The binder, a nanobody, covers a patch of helices and loops on a bromodomain-containing protein from Mucorineae. Aromatic and aliphatic side chains make up much of this surface, with charged residues alongside them.

Target: MGQLRKRCAAFLDIVQEDIYPLYYKIIKKPICMRDIKKRIYSGYYKSIEEFQSDFHLMFENAKAFNEESSTVYKDAEGLKVIQNYNTKK

Starting nanobody: QVQLQESGGGLVQAGGSLRLSCAASGSILSINPTGWYRQAPGKQRELVAAIVARGKTYYANSVKGRFTISRDNAANTVYLQMNSLKPEDTAVYYCNVAEMLSLSGYRQYWGQGTQVTVSS

Modelled complex:
């Protein structure tokens, strides 16, 4: 539980483009949990598959930008396992 | 404490080449996004080239095809090969490493810079 909460917190917000432009030069579709939450509340998603696709995108972005040994990469892997388990039900 | 040391700058004629090096203590360059920025007098610092996970690279449009970034993990060093240099490339070049702790939490490290001067 503590590890899950810590891993989720790492994806809550995303650095602004003016502060770290490199991230936005490499990652074509940046997204964080706050963005997904806004999409949920605005009715953006037309299916559960679109919702799950945004979580997948968020995790794949973290793995694309960061090396396998990094904390953010490891947190993305841990959260992806939990998501896959839930979607198989 | 992380320390970045740039080297390889100098004076070169237009059309010439230089190779910049950025060496670090420890493995910070091998596991973190690393970039070269430059700042000409009176201008804002701009990102020139970067290398991130699995060797993925970025180049500013003004240097594509002329500059190549590479990483030697065993030497804990990142290089910028600058070919076909132009007077517009004249600037102080800075090495940058961003240690990403979360999507919003970065710790940045900068070198002191190395001067590149390209004469016509």
């Amino acid at each position: 539980m503590g590890q899950l909460r810590k891993r989720c917190a790492a994806f809550l917000d995303i650095v602004q483009e003016d502060i770290y432009p490199l991230y936005y030069k490499i990652i074509k579709k940046p997204i964080c949990m706050r963005d997904i939450k806004k999409r949920i509340y605005s009715g953006y998603y037309k299916s559960i598959e679109e919702f799950q696709s945004d979580f997948h995108l968020m995790f794949e972005n973290a793995k694309a930008f960061n090396e396998e040994s990094s904390t953010v990469y490891k947190d993305a892997e841990g959260l992806k396992v939990i998501q896959n388990y839930n979607t198989k039900k | 404490q992380v320390q970045l040391q740039e080297s390889g700058g100098g004076l070169v004629q237009a059309g010439g080449s230089l190779r910049l090096s950025c060496a670090a203590s420890g493995s910070i360059l091998s596991i973190n996004p690393t970039g070269w920025y430059r700042q000409a007098p009176g201008k804002q610092r701009e990102l020139v080239a970067a290398i991130v996970a699995r060797g993925k690279t970025y180049y500013a449009n003004s240097v594509k095809g002329r500059f190549t970034i590479s990483r030697d993990n065993a030497a804990n060093t990142v290089y910028l090969q600058m070919n076909s240099l132009k007077p517009e490339d004249t600037a102080v070049y800075y090495c940058n490493v961003a240690e990403m702790l979360s999507l919003s939490g970065y710790r940045q490290y900068w070198g002191q810079g190395t001067q590149v001067t390209v004469s016509s």

Numbering is sequential along each chain, not by an antibody scheme. Initially, the binder's CDR3 loop lies against target Ala10, Phe11, Asp13 to Val15, Tyr20 and Tyr23. CDR2 reaches from target Leu22 and Ile26 to Glu67, and all three CDRs meet at target Phe65.

Every structure and binding verdict here comes from computation, not experiment. Each trial modifies the working design, the best so far, and its swaps carry forward only where stated.

## Trial 1: position 107

The swap p.Arg107Pro is expected to help. Neither residue holds a steady target contact, but binder Leu103 gains target Tyr23, binder Gln108 gains target Tyr20, and binder Tyr106 hydrogen-bonds to the target's Gln16 backbone. Proline may stiffen CDR3 in a useful shape, and it is kept.

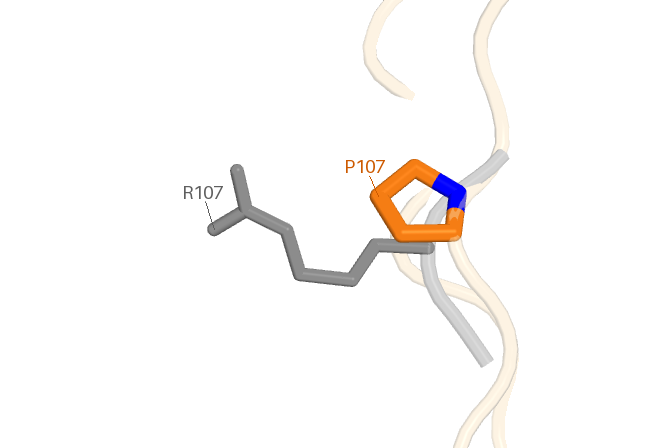
The p.Arg107Pro site, with the old side chain gray and the new one orange; target residues, blue in other close-ups, are too distant to draw. Only one of the repeated predictions is pictured each time, with dashes for its possible hydrogen bonds; only those that persist from model to model count as bonds in the text.

## Trial 2: positions 103, 104 and 106

Together, p.Leu103Phe, p.Ser104Gly and p.Tyr106Trp rank far lower. In the working design, Leu103 rests against target Phe11, Ile14 and Tyr23, and binder Tyr106 against target Val15, Ile19 and Tyr20. The variant cannot be placed reliably, so crowding by larger rings is only a possibility.

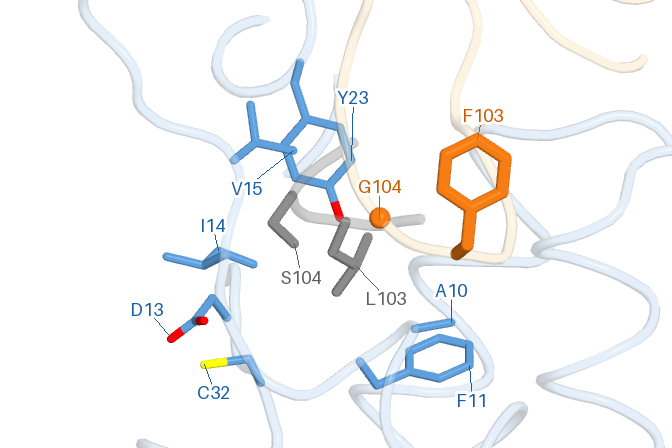
The p.Leu103Phe and p.Ser104Gly swaps, overlaid on the earlier pose near target Phe11, Asp13 and Ile14.

## Trial 3: positions 52 and 104

Combining p.Val52His with p.Ser104Asn gives a much poorer predicted binder, with no dependable docking. Binder Val52 sits against target Ile26 and Phe65, whereas binder Ser104 only grazes target Asp13. A larger, polar histidine may suit that hydrophobic spot badly, though neither swap is tested alone.

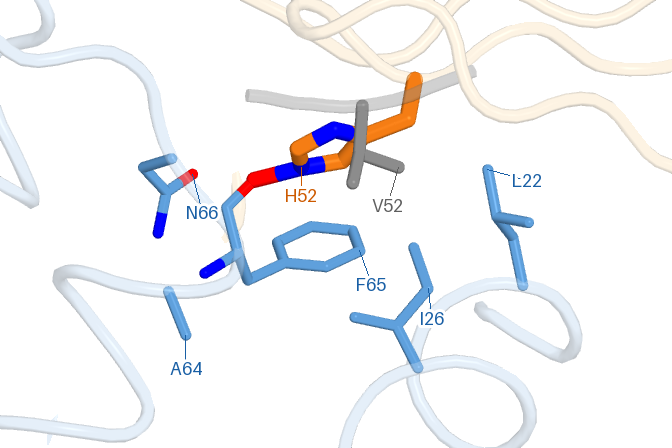
The p.Val52His swap among target Leu22, Ile26 and Phe65.

## Trial 4: positions 33 and 50

With p.Pro33Thr and p.Ala50Val, the nanobody is far less likely to bind, by the model. The original proline meets target Phe65 and the alanine meets target Leu22. The variant's placement is uncertain; branched side chains may disturb these compact nonpolar contacts.

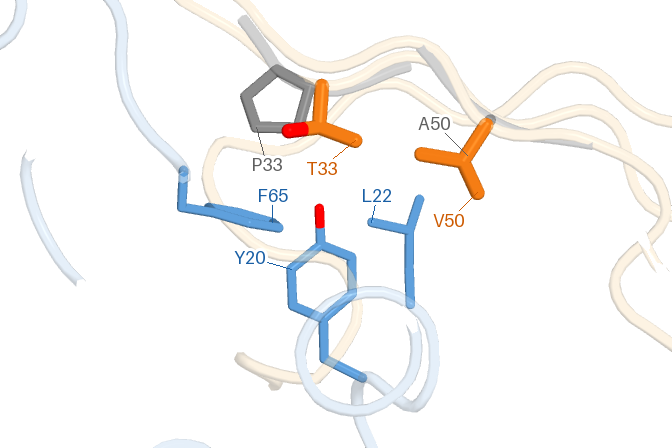
The p.Pro33Thr and p.Ala50Val swaps, overlaid on the earlier pose with target Tyr20, Leu22 and Phe65.

## Trial 5: positions 54 and 101

The pair p.Arg54His and p.Leu101Val ranks about the same. Histidine retains arginine's hydrogen bonds to target Lys63 and Glu67, both involving backbone atoms, so arginine itself seems dispensable. Either residue at binder position 101 merely brushes target Thr71 and Val72.

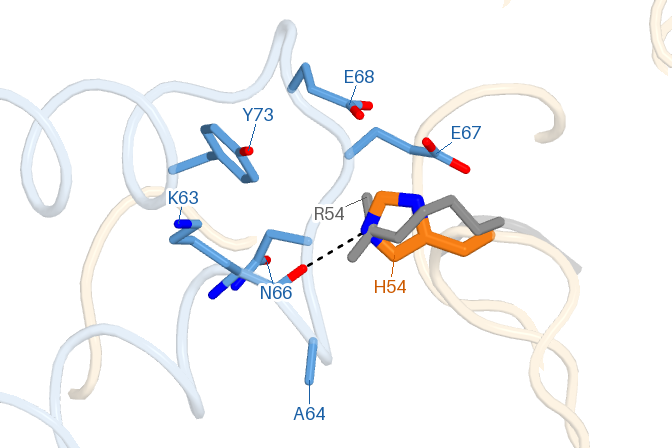
The p.Arg54His swap beside target Lys63, Ala64 and Glu67.

## Trial 6: position 96

On its own, p.Asn96Pro is expected to hurt greatly. A faint contact with target Tyr20 disappears. Elsewhere, binder Arg54 loses its hydrogen bond to target Glu67, and binder Met100 and Leu103 leave target Tyr20 and Tyr23, respectively. Proline, rigid and lacking a backbone hydrogen-bond donor, may distort the base of CDR3.

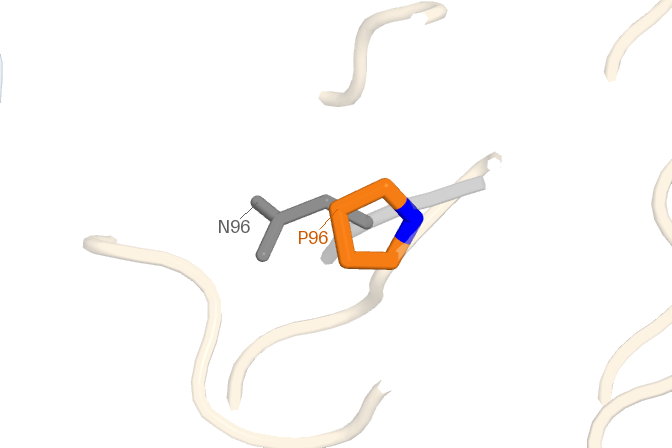
The p.Asn96Pro site, with the old binder overlaid on the new pose and no target residue in range.

## Trial 7: positions 31, 101 and 106

A variant carrying p.Ile31Arg, p.Leu101Asp and p.Tyr106Asp ranks far lower and has no trustworthy pose. The first two positions are peripheral, but binder Tyr106 covers target Val15, Ile19 and Tyr20. Burying a charge against that nonpolar patch is plausibly costly.

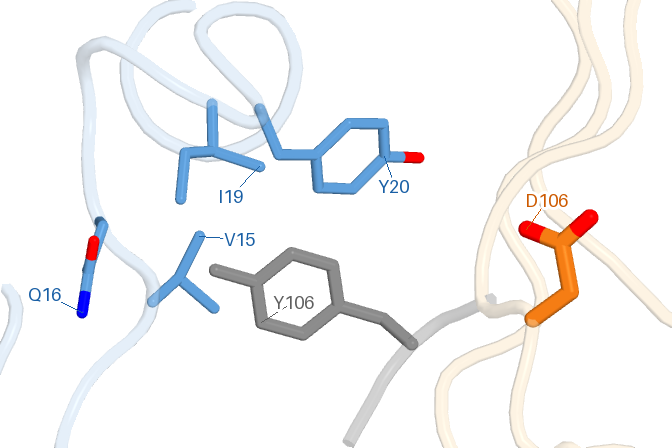
The p.Tyr106Asp swap, overlaid on the earlier pose beside target Val15, Gln16, Ile19 and Tyr20.

## Trial 8: positions 52, 100 and 102

The swaps p.Val52Thr, p.Met100Tyr and p.Ser102Gly make binding much less likely, by the model. Binder Val52 and Met100 both touch target Phe65, and binder Ser102 touches target Ala10. Added polarity, bulk or flexibility could be responsible, but no reliable complex emerges to distinguish them.

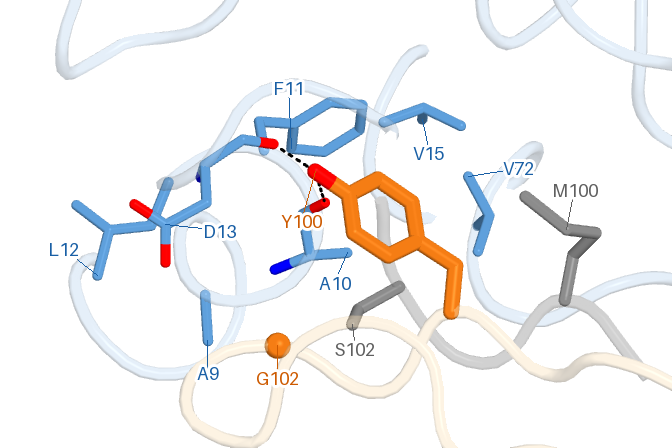
The p.Met100Tyr and p.Ser102Gly swaps with target Ala10, Phe11, Val15 and Val72.

## Trial 9: positions 31 and 106

Pairing p.Ile31Lys with p.Tyr106Val yields a better predicted binder, and both swaps are kept. Valine still covers target Val15 and Tyr20, giving up target Ile19 and the Gln16 hydrogen bond, so a small hydrophobic residue appears sufficient. Lysine only skims target Glu67, though their opposite charges may attract. Binder Val52, Arg54 and Leu103 also gain contacts with target Leu22, Ala64 and Cys32, respectively.

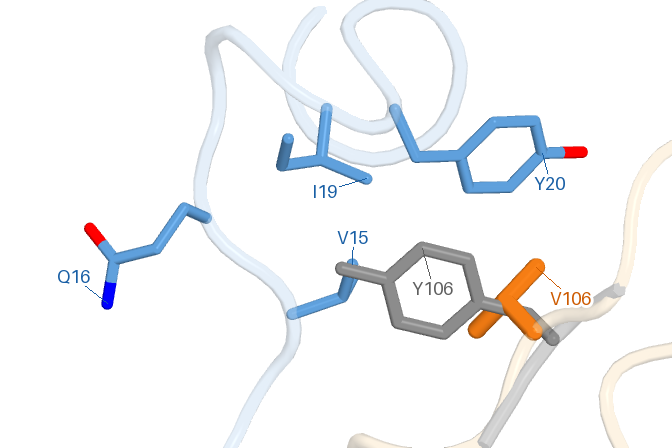
The p.Tyr106Val swap facing target Val15, Gln16, Ile19 and Tyr20.

## Trial 10: positions 30, 58 and 100

Jointly, p.Ser30Leu, p.Tyr58Ile and p.Met100Ile are expected to hurt. Binder position 30 stays marginal, and position 58 keeps target Lys25. Binder Ile100 holds target Phe65 but loses Tyr23, while binder Val52 slips off Phe65. Methionine's longer, flexible chain may span the two rings better.

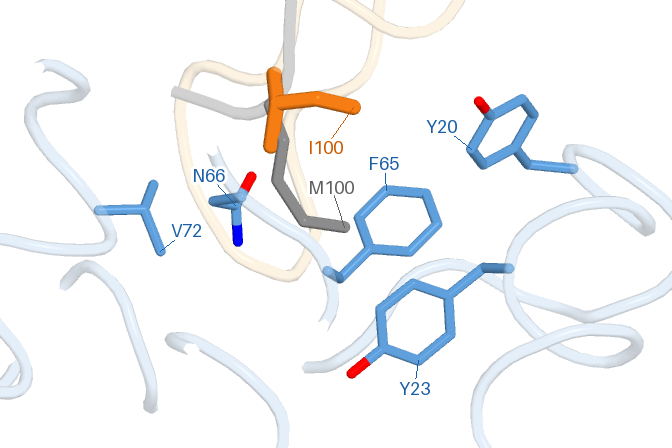
The p.Met100Ile swap near target Tyr20, Tyr23 and Phe65.

## Trial 11: positions 98 and 108

With p.Ala98Leu and p.Gln108Phe, the design ranks much lower. Both original residues lie against target Tyr20, and the glutamine hydrogen-bonds to the target's Ile19 backbone. The variant docks differently, with neither replacement steadily engaged, perhaps because the extra bulk does not fit.

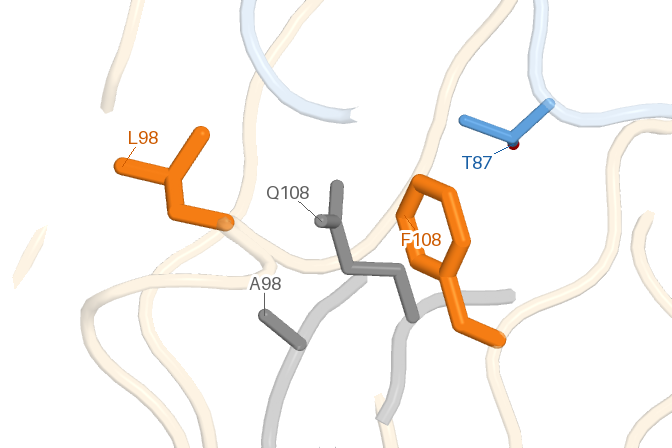
The p.Ala98Leu and p.Gln108Phe swaps with target Thr87, the old binder overlaid on the new pose.

## Trial 12: positions 99 and 101

Introducing p.Glu99Leu and p.Leu101Arg leaves predicted binding essentially unchanged. Binder position 99 has no lasting contact either way, and the arginine only grazes target Thr71 and Val72. Such limited involvement may explain why the charge changes are tolerated.

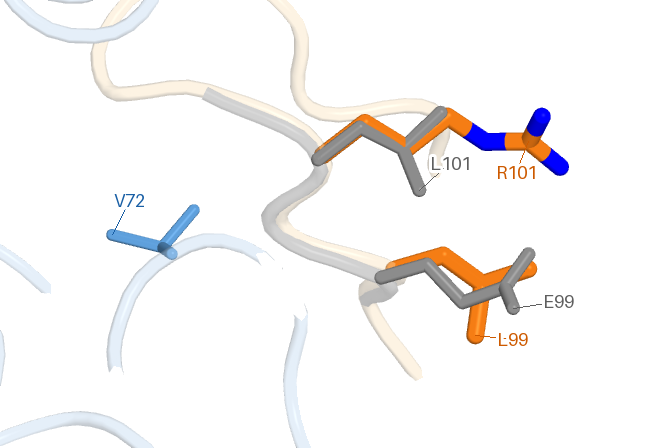
The p.Glu99Leu and p.Leu101Arg swaps with target Val72.

## Trial 13: positions 53 and 96

The combination of p.Ala53Gly and p.Asn96Gly is a far poorer predicted binder. Binder Ala53 normally contacts target Asn66 and Glu67, and binder Asn96 lightly touches target Tyr20. The variant finds no convincing placement; the glycines may remove packing and loosen both loops.

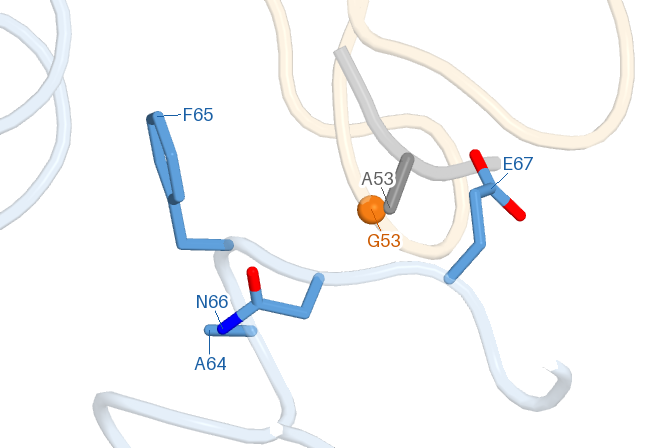
The p.Ala53Gly swap beside target Phe65, Asn66 and Glu67.

## Trial 14: positions 57 and 98

After p.Thr57Tyr and p.Ala98Val, the nanobody is less likely to bind, by the model. Local contacts persist: position 57 skims target Ile26 and position 98 meets target Tyr20. However, binder Arg54 loses its hydrogen bonds to target Lys63, Ala64 and Glu67, suggesting an indirect shift of CDR2.

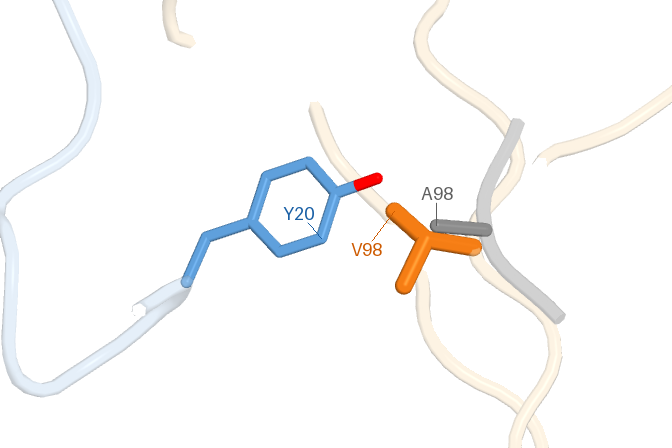
The p.Ala98Val swap against target Tyr20.

## Trial 15: positions 29, 101 and 105

The set p.Leu29Ser, p.Leu101Arg and p.Gly105Asn ranks higher and enters the working design. Their own contacts do not explain this, since only position 101 even brushes the target, at Val72. Elsewhere, binder Ala53 gains a backbone hydrogen bond with target Phe65, and binder Leu47 gains target Lys25. Binder Val52 and Arg54 lose their links to target Leu22 and Ala64.

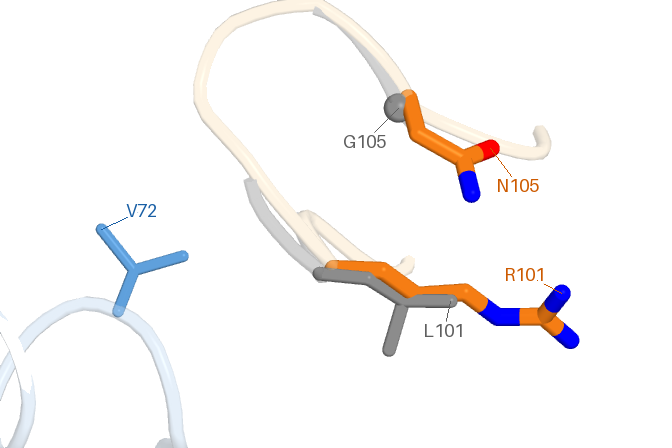
The p.Leu101Arg and p.Gly105Asn swaps with target Val72.

## Trial 16: positions 52 and 103

Together, p.Val52Glu and p.Leu103Tyr are expected to hurt severely. Tyrosine keeps leucine's contacts and adds packing and hydrogen bonds at target Met58 and Ala62. Glutamate, however, puts a charge against hydrophobic target Ile26 and Phe65. Binder Arg54 also loses its bond to target Glu67 and approaches the like-charged target Lys63. These costs may outweigh the added contacts.

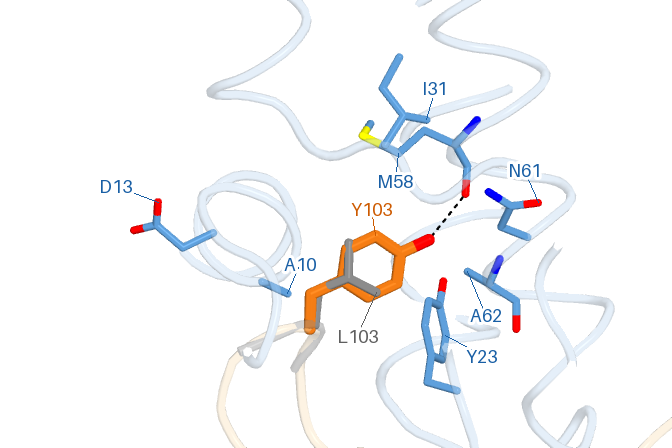
The p.Leu103Tyr swap among target Ala10, Tyr23, Met58 and Ala62.

## The resulting design

The best design combines p.Leu29Ser, p.Ile31Lys, p.Leu101Arg, p.Gly105Asn, p.Tyr106Val and p.Arg107Pro. It ranks far above the start, with a confidently predicted interface.

Final nanobody: QVQLQESGGGLVQAGGSLRLSCAASGSISSKNPTGWYRQAPGKQRELVAAIVARGKTYYANSVKGRFTISRDNAANTVYLQMNSLKPEDTAVYYCNVAEMRSLSNVPQYWGQGTQVTVSS

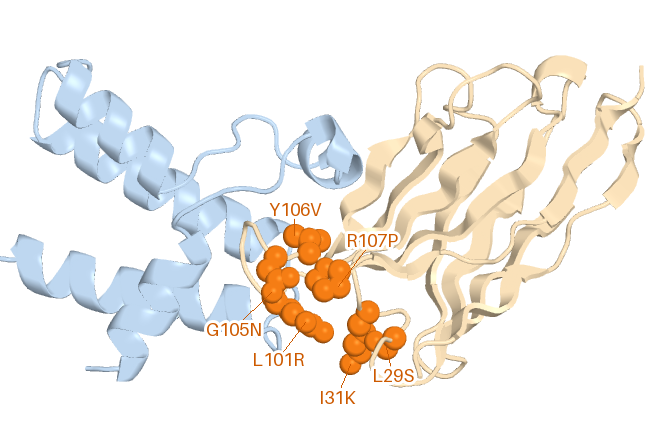
The final complex, with the target pale blue, the binder pale orange and side chains changed from the start as orange spheres.

## What the predictions favor

The predictions favor compact nonpolar residues at binder positions 33, 50 and 52, against target Leu22, Ile26 and Phe65, with binder Leu47 and Tyr58 covering target Lys25. In CDR3, they favor a flexible Met100 between target Tyr23 and Phe65, and an aliphatic Leu103 whose backbone bonds to target Ala10 and Val15. Around target Tyr20, the preferred binder residues are a small Ala98, a hydrophobic Val106 and a hydrogen-bonding Gln108, with Pro107 probably shaping the loop. Binder Ala53 and Arg54 supply hydrogen bonds along target Lys63 to Glu67, while binder position 101 tolerates varied chemistry.

The predictions disfavor proline at binder position 96. More tentatively, because these swaps come in groups, they disfavor polar or charged residues at 52, aspartate at 106, aromatic rings at 103, extra bulk at 98 and glycine at contacting loop positions.